Student: The target is a CS domain-containing protein from Euthyneura, possibly just one domain of it, and the binder is a 75-residue minibinder.

Target: MAEAAVEPDYAADERAKEGYVRLRVKIGGLKVKSPGIFNRILHKHPHPEGKNAEIEVPTFHDKGFELNVRGGTAGEMKGAHYSFKILQLPFDIEADDCYITAEDGWINMFLKKTDVNQSWEKHIRDNALETASMD

Starting binder: SKLTPEELEDNVEFAQEFLASDPGAAREVEVEMARAIASGKAKPPKSPKERERLQYQILRGLGVFFYRLDRRRRQ

Predicted complex (target, then binder):
């Protein structure tokens, strides 16, 4: 039997970091180490605490992303798989400038808008960040 | 666009989790809630649950929106 992935709950805003859309993704049971100052500035990939979880390096491209978080060999998340992806965003992002941060229970995803003057508010308010057809 | 009462309470609960993990947002919501009460735009909440619902509405006014999966459809 294939293991079932769960879509996480999340929040979205455009106010946390200028020029970015922030998606705060709820990952129940996630425990992470606090990053050092260099890792925060360099946006280094976050590290789970011990064997709690595995946070796969996200894929970003100009129209979408994919994030996968799996439970590790110990801890509250054992056996879990969260999959969060958008196939086609309403506007382009700069893949090389997108990144994630993590904290206990959450992954923050920062999407750099290609057009920093383009508001995504209508799409965020209307739950319309995914625009792909399913064919 | 209109949430059922259950969906609204689910979003209110999620907003509380959001605020617990984002101290900057929590502080901003407190300031805006106080302003709304002082100006008469909102009534002072009479219970913890009413306060949570007001905080949720303040977050939406600040441009923070929540996406919850309908748990009844997950089996």
């Amino acid at each position: 039997m294939a293991e079932a992935a769960v879509e996480p709950d999340y929040a979205a805003d455009e106010r946390a970091k200028e020029g970015y859309v922030r998606l705060r993704v709820k990952i129940g049971g996630l425990k992470v180490k606090s990053p050092g100052i260099f890792n925060r500035i360099l946006h280094k990939h976050p590290h789970p605490e011990g064997k709690n979880a595995e946070i796969e390096v996200p894929t970003f491209h100009d129209k979408g992303f994919e994030l996968n978080v799996r439970g590790g060999t110990a801890g509250e998340m054992k056996g879990a798989h969260y999959s969060f992806k958008i196939l086609q965003l309403p506007f382009d992002i700069e893949a090389d400038d997108c990144y994630i941060t993590a904290e206990d229970g959450w992954i923050n995803m920062f999407l750099k808008k290609t057009d920093v003057n383009q508001s995504w508010e209508k799409h965020i308010r209307d739950n319309a960040l995914e625009t792909a057809s399913m064919d | 666009s209109k949430l059922t009462p259950e969906e609204l309470e689910d979003n209110v609960e999620f907003a509380q989790e959001f605020l617990a993990s984002d101290p900057g947002a929590a502080r901003e919501v407190e300031v805006e809630m106080a302003r709304a009460i002082a100006s008469g735009k909102a009534k002072p909440p009479k219970s913890p649950k009413e306060r949570e619902r007001l905080q949720y509405q303040i977050l939406r006014g600040l441009g923070v929106f929540f996406y919850r999966l309908d748990r009844r459809r997950r089996q």

Where do they meet?

Tutor: The site takes in the target's strand from Tyr10 to Asp13, nearby Arg15, Arg24 and Trp106, and a helix bearing Ile124 and Arg125. A short binder strand pairs with that strand, while the binder's first helix lies against Trp106. All structures and outcomes here are computed predictions, with no experiment behind them.

Student: Each replacement is in the binder, and each mutant faces the incumbent, the best design so far. What about p.Arg60Leu? Arg60 sits in the third helix, near the target's likewise positive Arg125.

Tutor: It scores about level with the start, which stays. Leu60 has no lasting target contact, so that repulsion probably costs little.

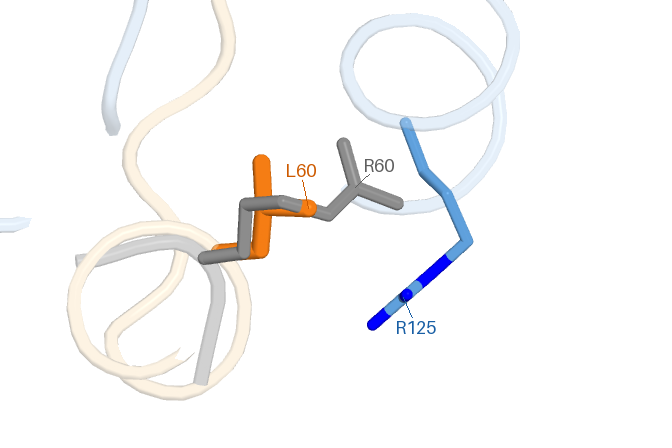
p.Arg60Leu near target Arg125, with the old side chain gray, the new one orange and target residues blue. These views use one predicted model apiece and draw its polar contacts as dashes; the discussion ignores those that don't recur across predictions.

Student: And p.Glu17His, p.Glu28Asp and p.Arg71Glu together? In the helices, Glu17 grazes target Lys26 and Trp106, and Glu28 forms a salt bridge with Arg15. Loop residue Arg71 has no regular partner.

Tutor: Predicted binding is essentially unchanged, and none is kept. Asp28 preserves the bridge despite being shorter, His17 only brushes Trp106, and Glu71 remains unengaged.

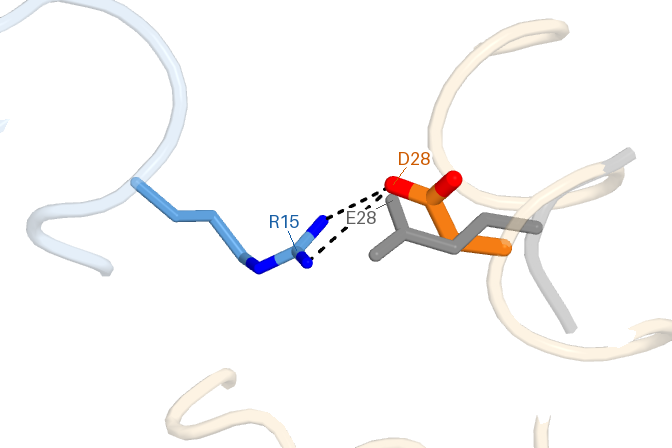
p.Glu28Asp beside target Arg15.

Student: In the binder's strand, Phe65 pairs its backbone with target Ala12 and rests on Ile124 and Arg125. What does p.Phe65Leu do?

Tutor: This mutant is predicted to bind worse. Leu65 keeps those partners, but binder Leu62 loses its backbone hydrogen bond to target Arg15. A branched side chain may fit against the target helix less well than a flat ring.

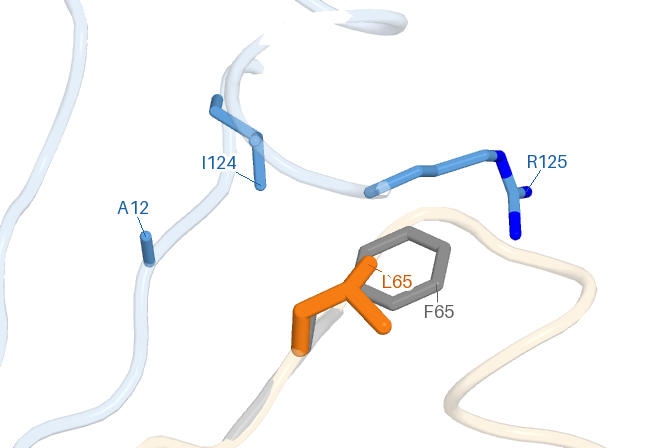
p.Phe65Leu with target Ala12, Ile124 and Arg125.

Student: How about p.Phe65His, at the same spot?

Tutor: It scores above the start and becomes the incumbent. His65 retains the contacts and adds a hydrogen bond to target Glu121, while binder Arg60 is no longer close to Arg125. The likely benefit is a ring that both packs and offers a polar nitrogen.

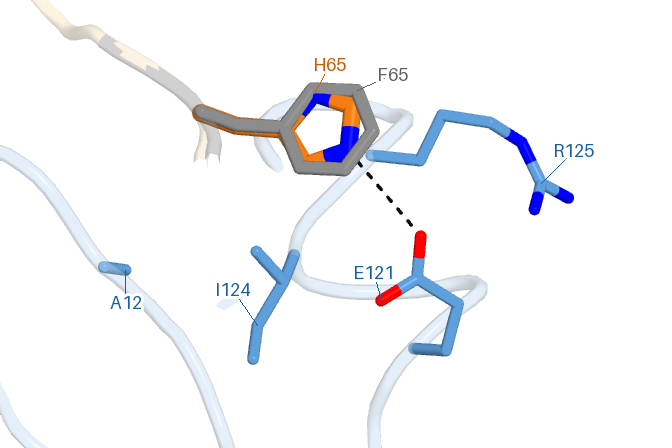
p.Phe65His with target Ala12, Glu121, Ile124 and Arg125.

Student: Binder loop residue Asp22 makes a salt bridge with target Arg22. What happens with p.Asp22Tyr?

Tutor: The result is roughly a tie, so Asp22 stays. Tyr22 hydrogen-bonds to Arg22 and lies against it and Arg24, perhaps making up for the lost charge pair.

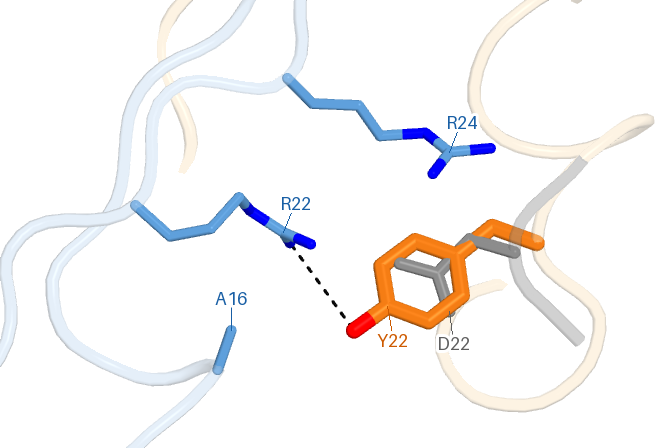
p.Asp22Tyr with target Arg22 and Arg24.

Student: Take p.Phe18Trp, p.Ser21Phe and p.Glu28Leu. In the first helix, Phe18 contacts target Ala11 and Arg24, and Ser21 hydrogen-bonds to Arg24 and Trp106. Glu28 pairs with Arg15.

Tutor: That mutant scores far below the incumbent. Trp18 meets Arg24 and Trp106, Phe21 leans on Trp106 without serine's hydrogen bonds, and Leu28 hardly reaches Arg15. Trading polar bonds for bulk may be the trouble, though no single replacement can be blamed.

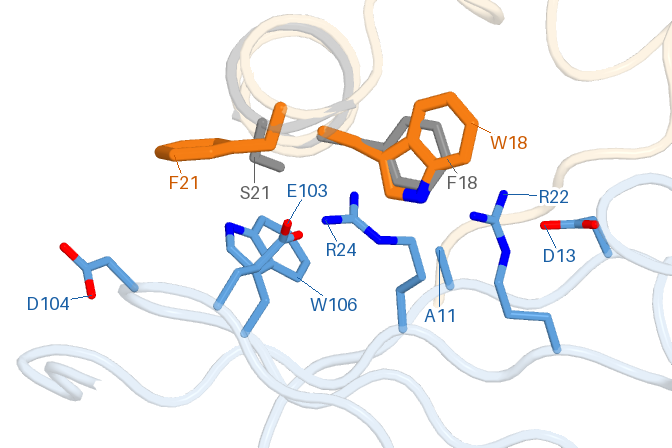
p.Phe18Trp and p.Ser21Phe with target Ala11, Arg24 and Trp106.

Student: What of p.Phe14Ser, p.Leu62Val and p.His65Arg? Phe14, in the first helix, nestles among target Asp9, Tyr10, Lys26 and Trp106. Leu62, in the third, touches Arg15, and His65 holds Ala12 and the target helix.

Tutor: It is predicted to bind far worse. No reliable placement emerges, so the new contacts are unknown. Removing rings from separate parts of the interface is a plausible cause.

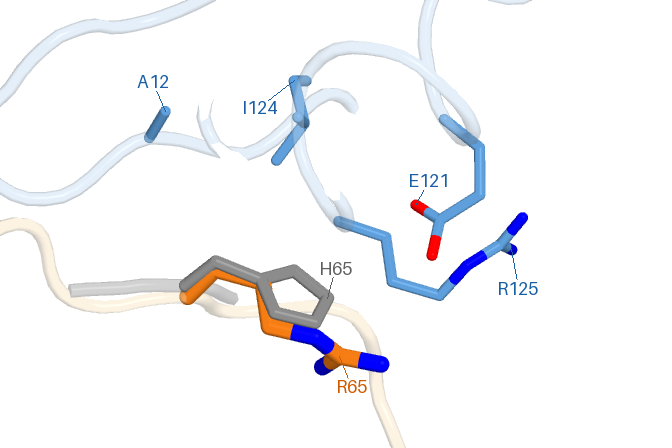
p.His65Arg with target Ala12, Glu121, Ile124 and Arg125.

Student: Just past the binder's strand, Arg68 lies against target Asp9 in a salt bridge. How does p.Arg68His fare?

Tutor: It scores below the incumbent. His68 still touches Asp9, but a hydrogen bond replaces the bridge, and binder His65 loses its bond to Glu121. Histidine is mostly uncharged, which probably suits this acid less.

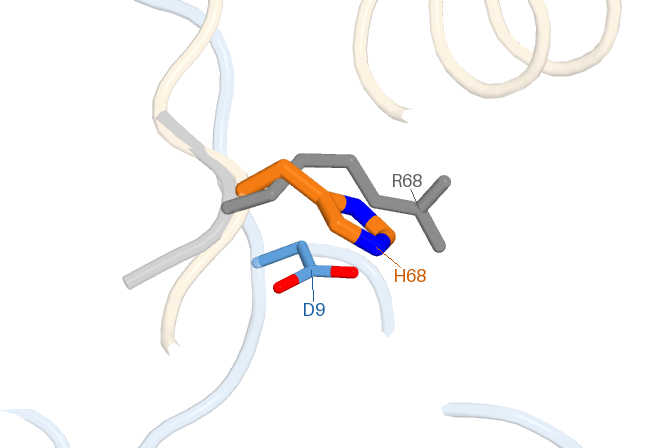
p.Arg68His beside target Asp9.

Student: And p.Tyr67His? Strand residue Tyr67 pairs with target Tyr10, contacts Ala12 and Asn127, and hydrogen-bonds to the backbone of Ile124.

Tutor: This one is predicted to bind better, so the incumbent now carries His65 and His67. The new histidine keeps the pairing, the bond to Ile124 and packing against Tyr10 and Asn127. It gains no partner, so the contacts leave the improvement unexplained.

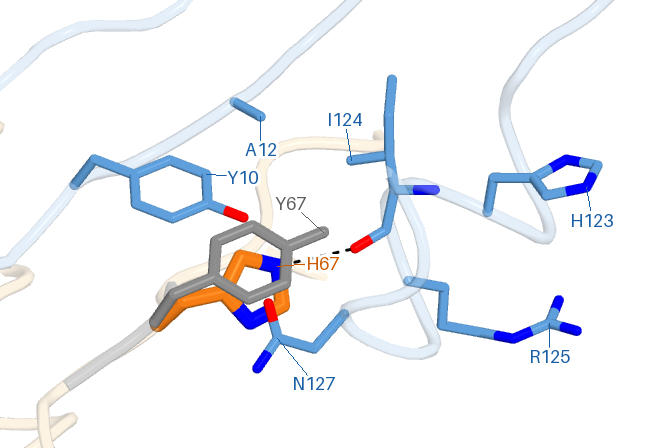
p.Tyr67His with target Tyr10, Ala12, Ile124 and Asn127.

Student: Back at the bridge between Arg68 and target Asp9, what does p.Arg68Lys give?

Tutor: About the same predicted binding, and Arg68 remains. Lys68 reproduces both packing and bridge. Set beside histidine, this suggests that positive charge matters more here than exact shape.

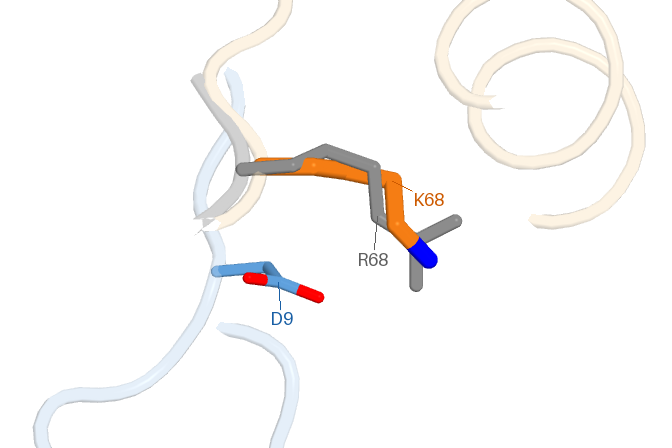
p.Arg68Lys beside target Asp9.

Student: Consider p.Ser21Asp, p.Gly63Trp and p.Arg68Asn. Ser21 bonds to target Arg24 and Trp106, and Arg68 to Asp9. Gly63, in the loop before the strand, skims Ala12, Asp13 and Glu121.

Tutor: Together they score far below the incumbent, with no trustworthy bound arrangement. Tryptophan might not fit where glycine sits, and asparagine lacks the charge for Asp9, but the effects cannot be separated.

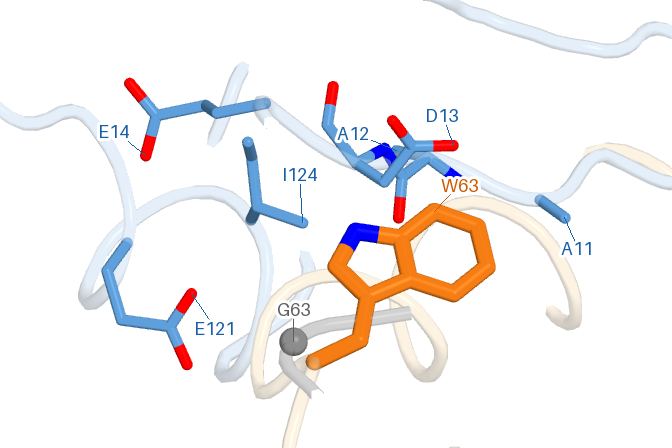
p.Gly63Trp laid onto the earlier design's pose, with target Ala12, Asp13 and Glu121.

Student: What about p.Gly63Ala alone, amid those same light contacts?

Tutor: It is predicted to bind far worse. Ala63 skims the same residues, yet the binder shifts and its His65 loses the bond to target Glu121. The loop may need glycine's small size or its unusual backbone angles.

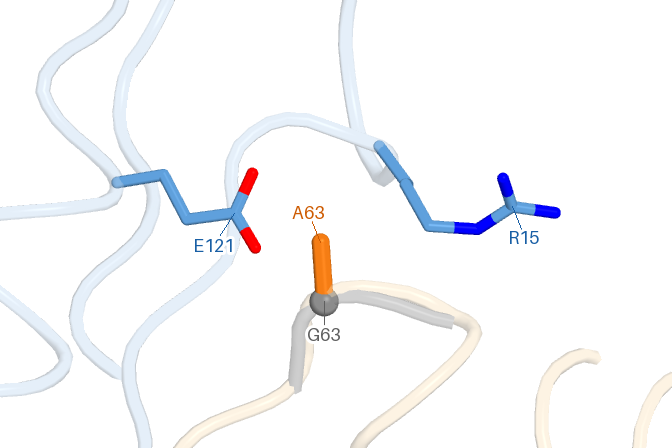
p.Gly63Ala with target Arg15 and Glu121.

Student: How do p.Ser21Met, p.Asp22Glu and p.His67Leu do? Ser21 bonds to target Arg24 and Trp106, Asp22 to Arg22, and His67 to the backbones of Tyr10 and Ile124.

Tutor: The incumbent scores far above this mutant. Met21 touches Glu103 and Trp106 and bonds to Arg24 through its backbone, Glu22 bridges Arg22 and Arg24, and binder Leu69 gains contact with target Tyr10 and Phe84. Leu67 keeps the strand pairing, but the hydrogen bonds to Ile124 and Trp106 are gone, and those losses may outweigh the gains.

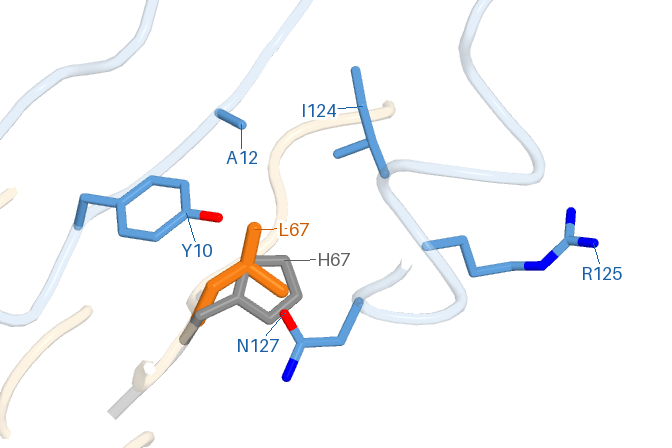
p.His67Leu with target Tyr10, Ile124 and Asn127.

Student: And p.Phe14His, p.Arg60Gln and p.His67Asn? Phe14 sits among target Asp9, Tyr10, Lys26 and Trp106, Arg60 currently has no stable partner, and His67 meets Tyr10, Ile124 and Asn127.

Tutor: The combination is predicted to bind worse. Asn67 keeps histidine's contacts and Gln60 stays free, but His14 no longer reaches Lys26. Despite gains elsewhere, binder Ser21 loses its bond to Trp106, and packing on target Asp13 and Arg15 is reduced. A smaller, more polar ring at 14 may contribute, though it is never tested alone.

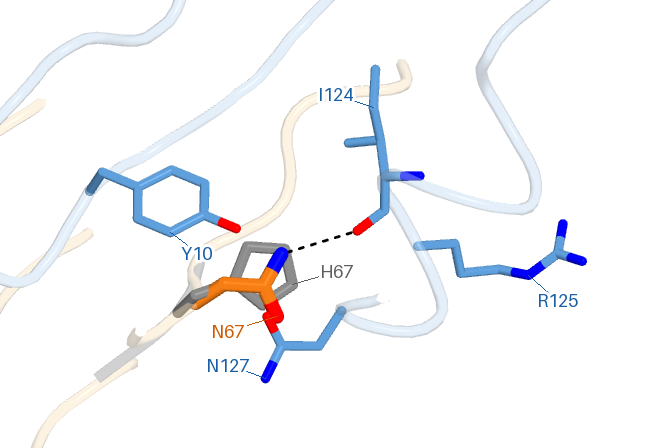
p.His67Asn with target Tyr10, Ile124 and Asn127.

Student: What comes of p.Asp22Glu, p.His65Phe and p.Phe66Pro? Asp22 pairs with target Arg22, His65 bonds to Glu121, and strand residue Phe66 rests on Ala11.

Tutor: This mutant scores above the incumbent, and all three replacements carry forward. Glu22 bridges both Arg22 and Arg24, Phe65 presses against Glu121, Ile124 and Arg125, and Pro66 just brushes Tyr10 and Ala11. Glutamate's reach may help, or proline may stiffen the strand. Credit stays uncertain, since Glu22 also appears in a losing mutant, and Phe65 scores below His65 in the starting background.

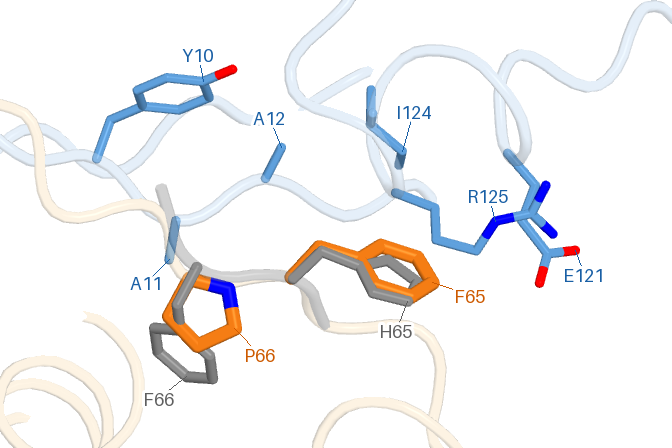
p.His65Phe and p.Phe66Pro with target Tyr10, Ala11, Glu121, Ile124 and Arg125.

Student: With Phe65 now against target Glu121, Ile124 and Arg125, what does p.Phe65Ser do?

Tutor: It is predicted to bind far worse. Ser65 still pairs with Ala12, touches Ile124 and even bonds to its backbone, but no longer covers Glu121 or Arg125. Binder Asp70 and Arg72 also let go of target Val6. New polar contacts apparently cannot stand in for the ring.

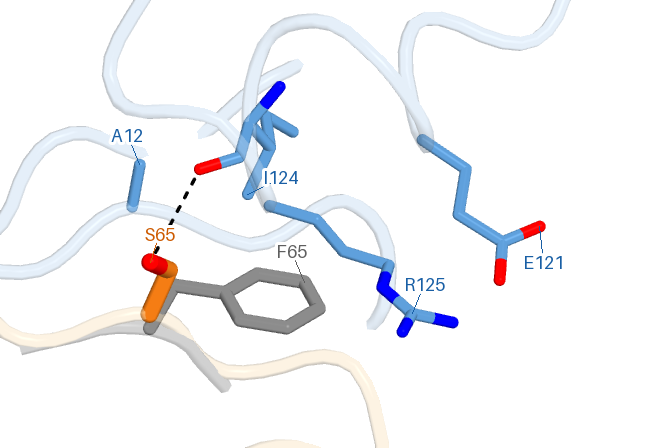
p.Phe65Ser with target Ala12, Glu121, Ile124 and Arg125.

Student: Which design ranks highest overall?

Tutor: The one with p.Asp22Glu, p.Phe66Pro and p.Tyr67His, with position 65 back at phenylalanine. It is predicted to bind far better than the start, and its interface is modelled with confidence.

Its sequence: SKLTPEELEDNVEFAQEFLASEPGAAREVEVEMARAIASGKAKPPKSPKERERLQYQILRGLGVFPHRLDRRRRQ

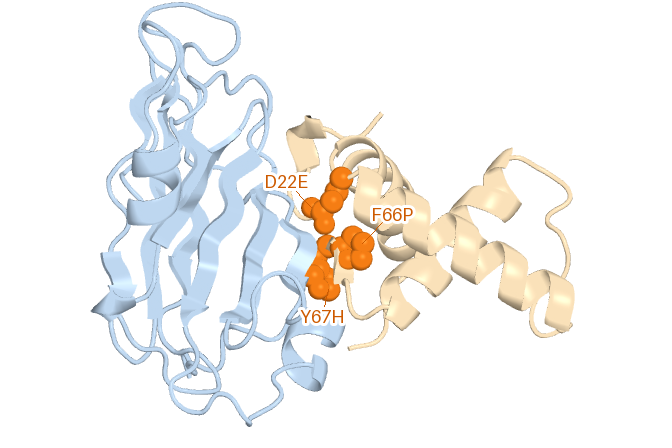
The whole final complex, with the target pale blue, the binder pale orange and side chains that differ from the start as orange spheres.

Student: So what does this target want from a binder?

Tutor: The predictions favor a short strand whose positions 65 and 67 pair with the backbone of target Ala12 and Tyr10. At 65 they prefer a flat ring, histidine or phenylalanine, against the target helix. At 67 they prefer histidine, bonded to the backbone of Ile124. Glycine belongs at 63, and proline is accommodated at 66. Arginine or lysine suits 68, beside target Asp9, although binder Arg73 supplies that salt bridge in the top design.

Away from the strand, the favored binder keeps Phe14 and Phe18 against the target's strands and a small, polar Ser21 by Trp106, with acids at 22 and 28 facing target Arg22, Arg24 and Arg15. That evidence is softer, coming mostly from combined replacements, and tyrosine does about as well as aspartate at 22. The predictions argue against enlarging Gly63, giving up the ring at 65, removing the charge at 68, or exchanging the helices' polar contacts for hydrophobic bulk.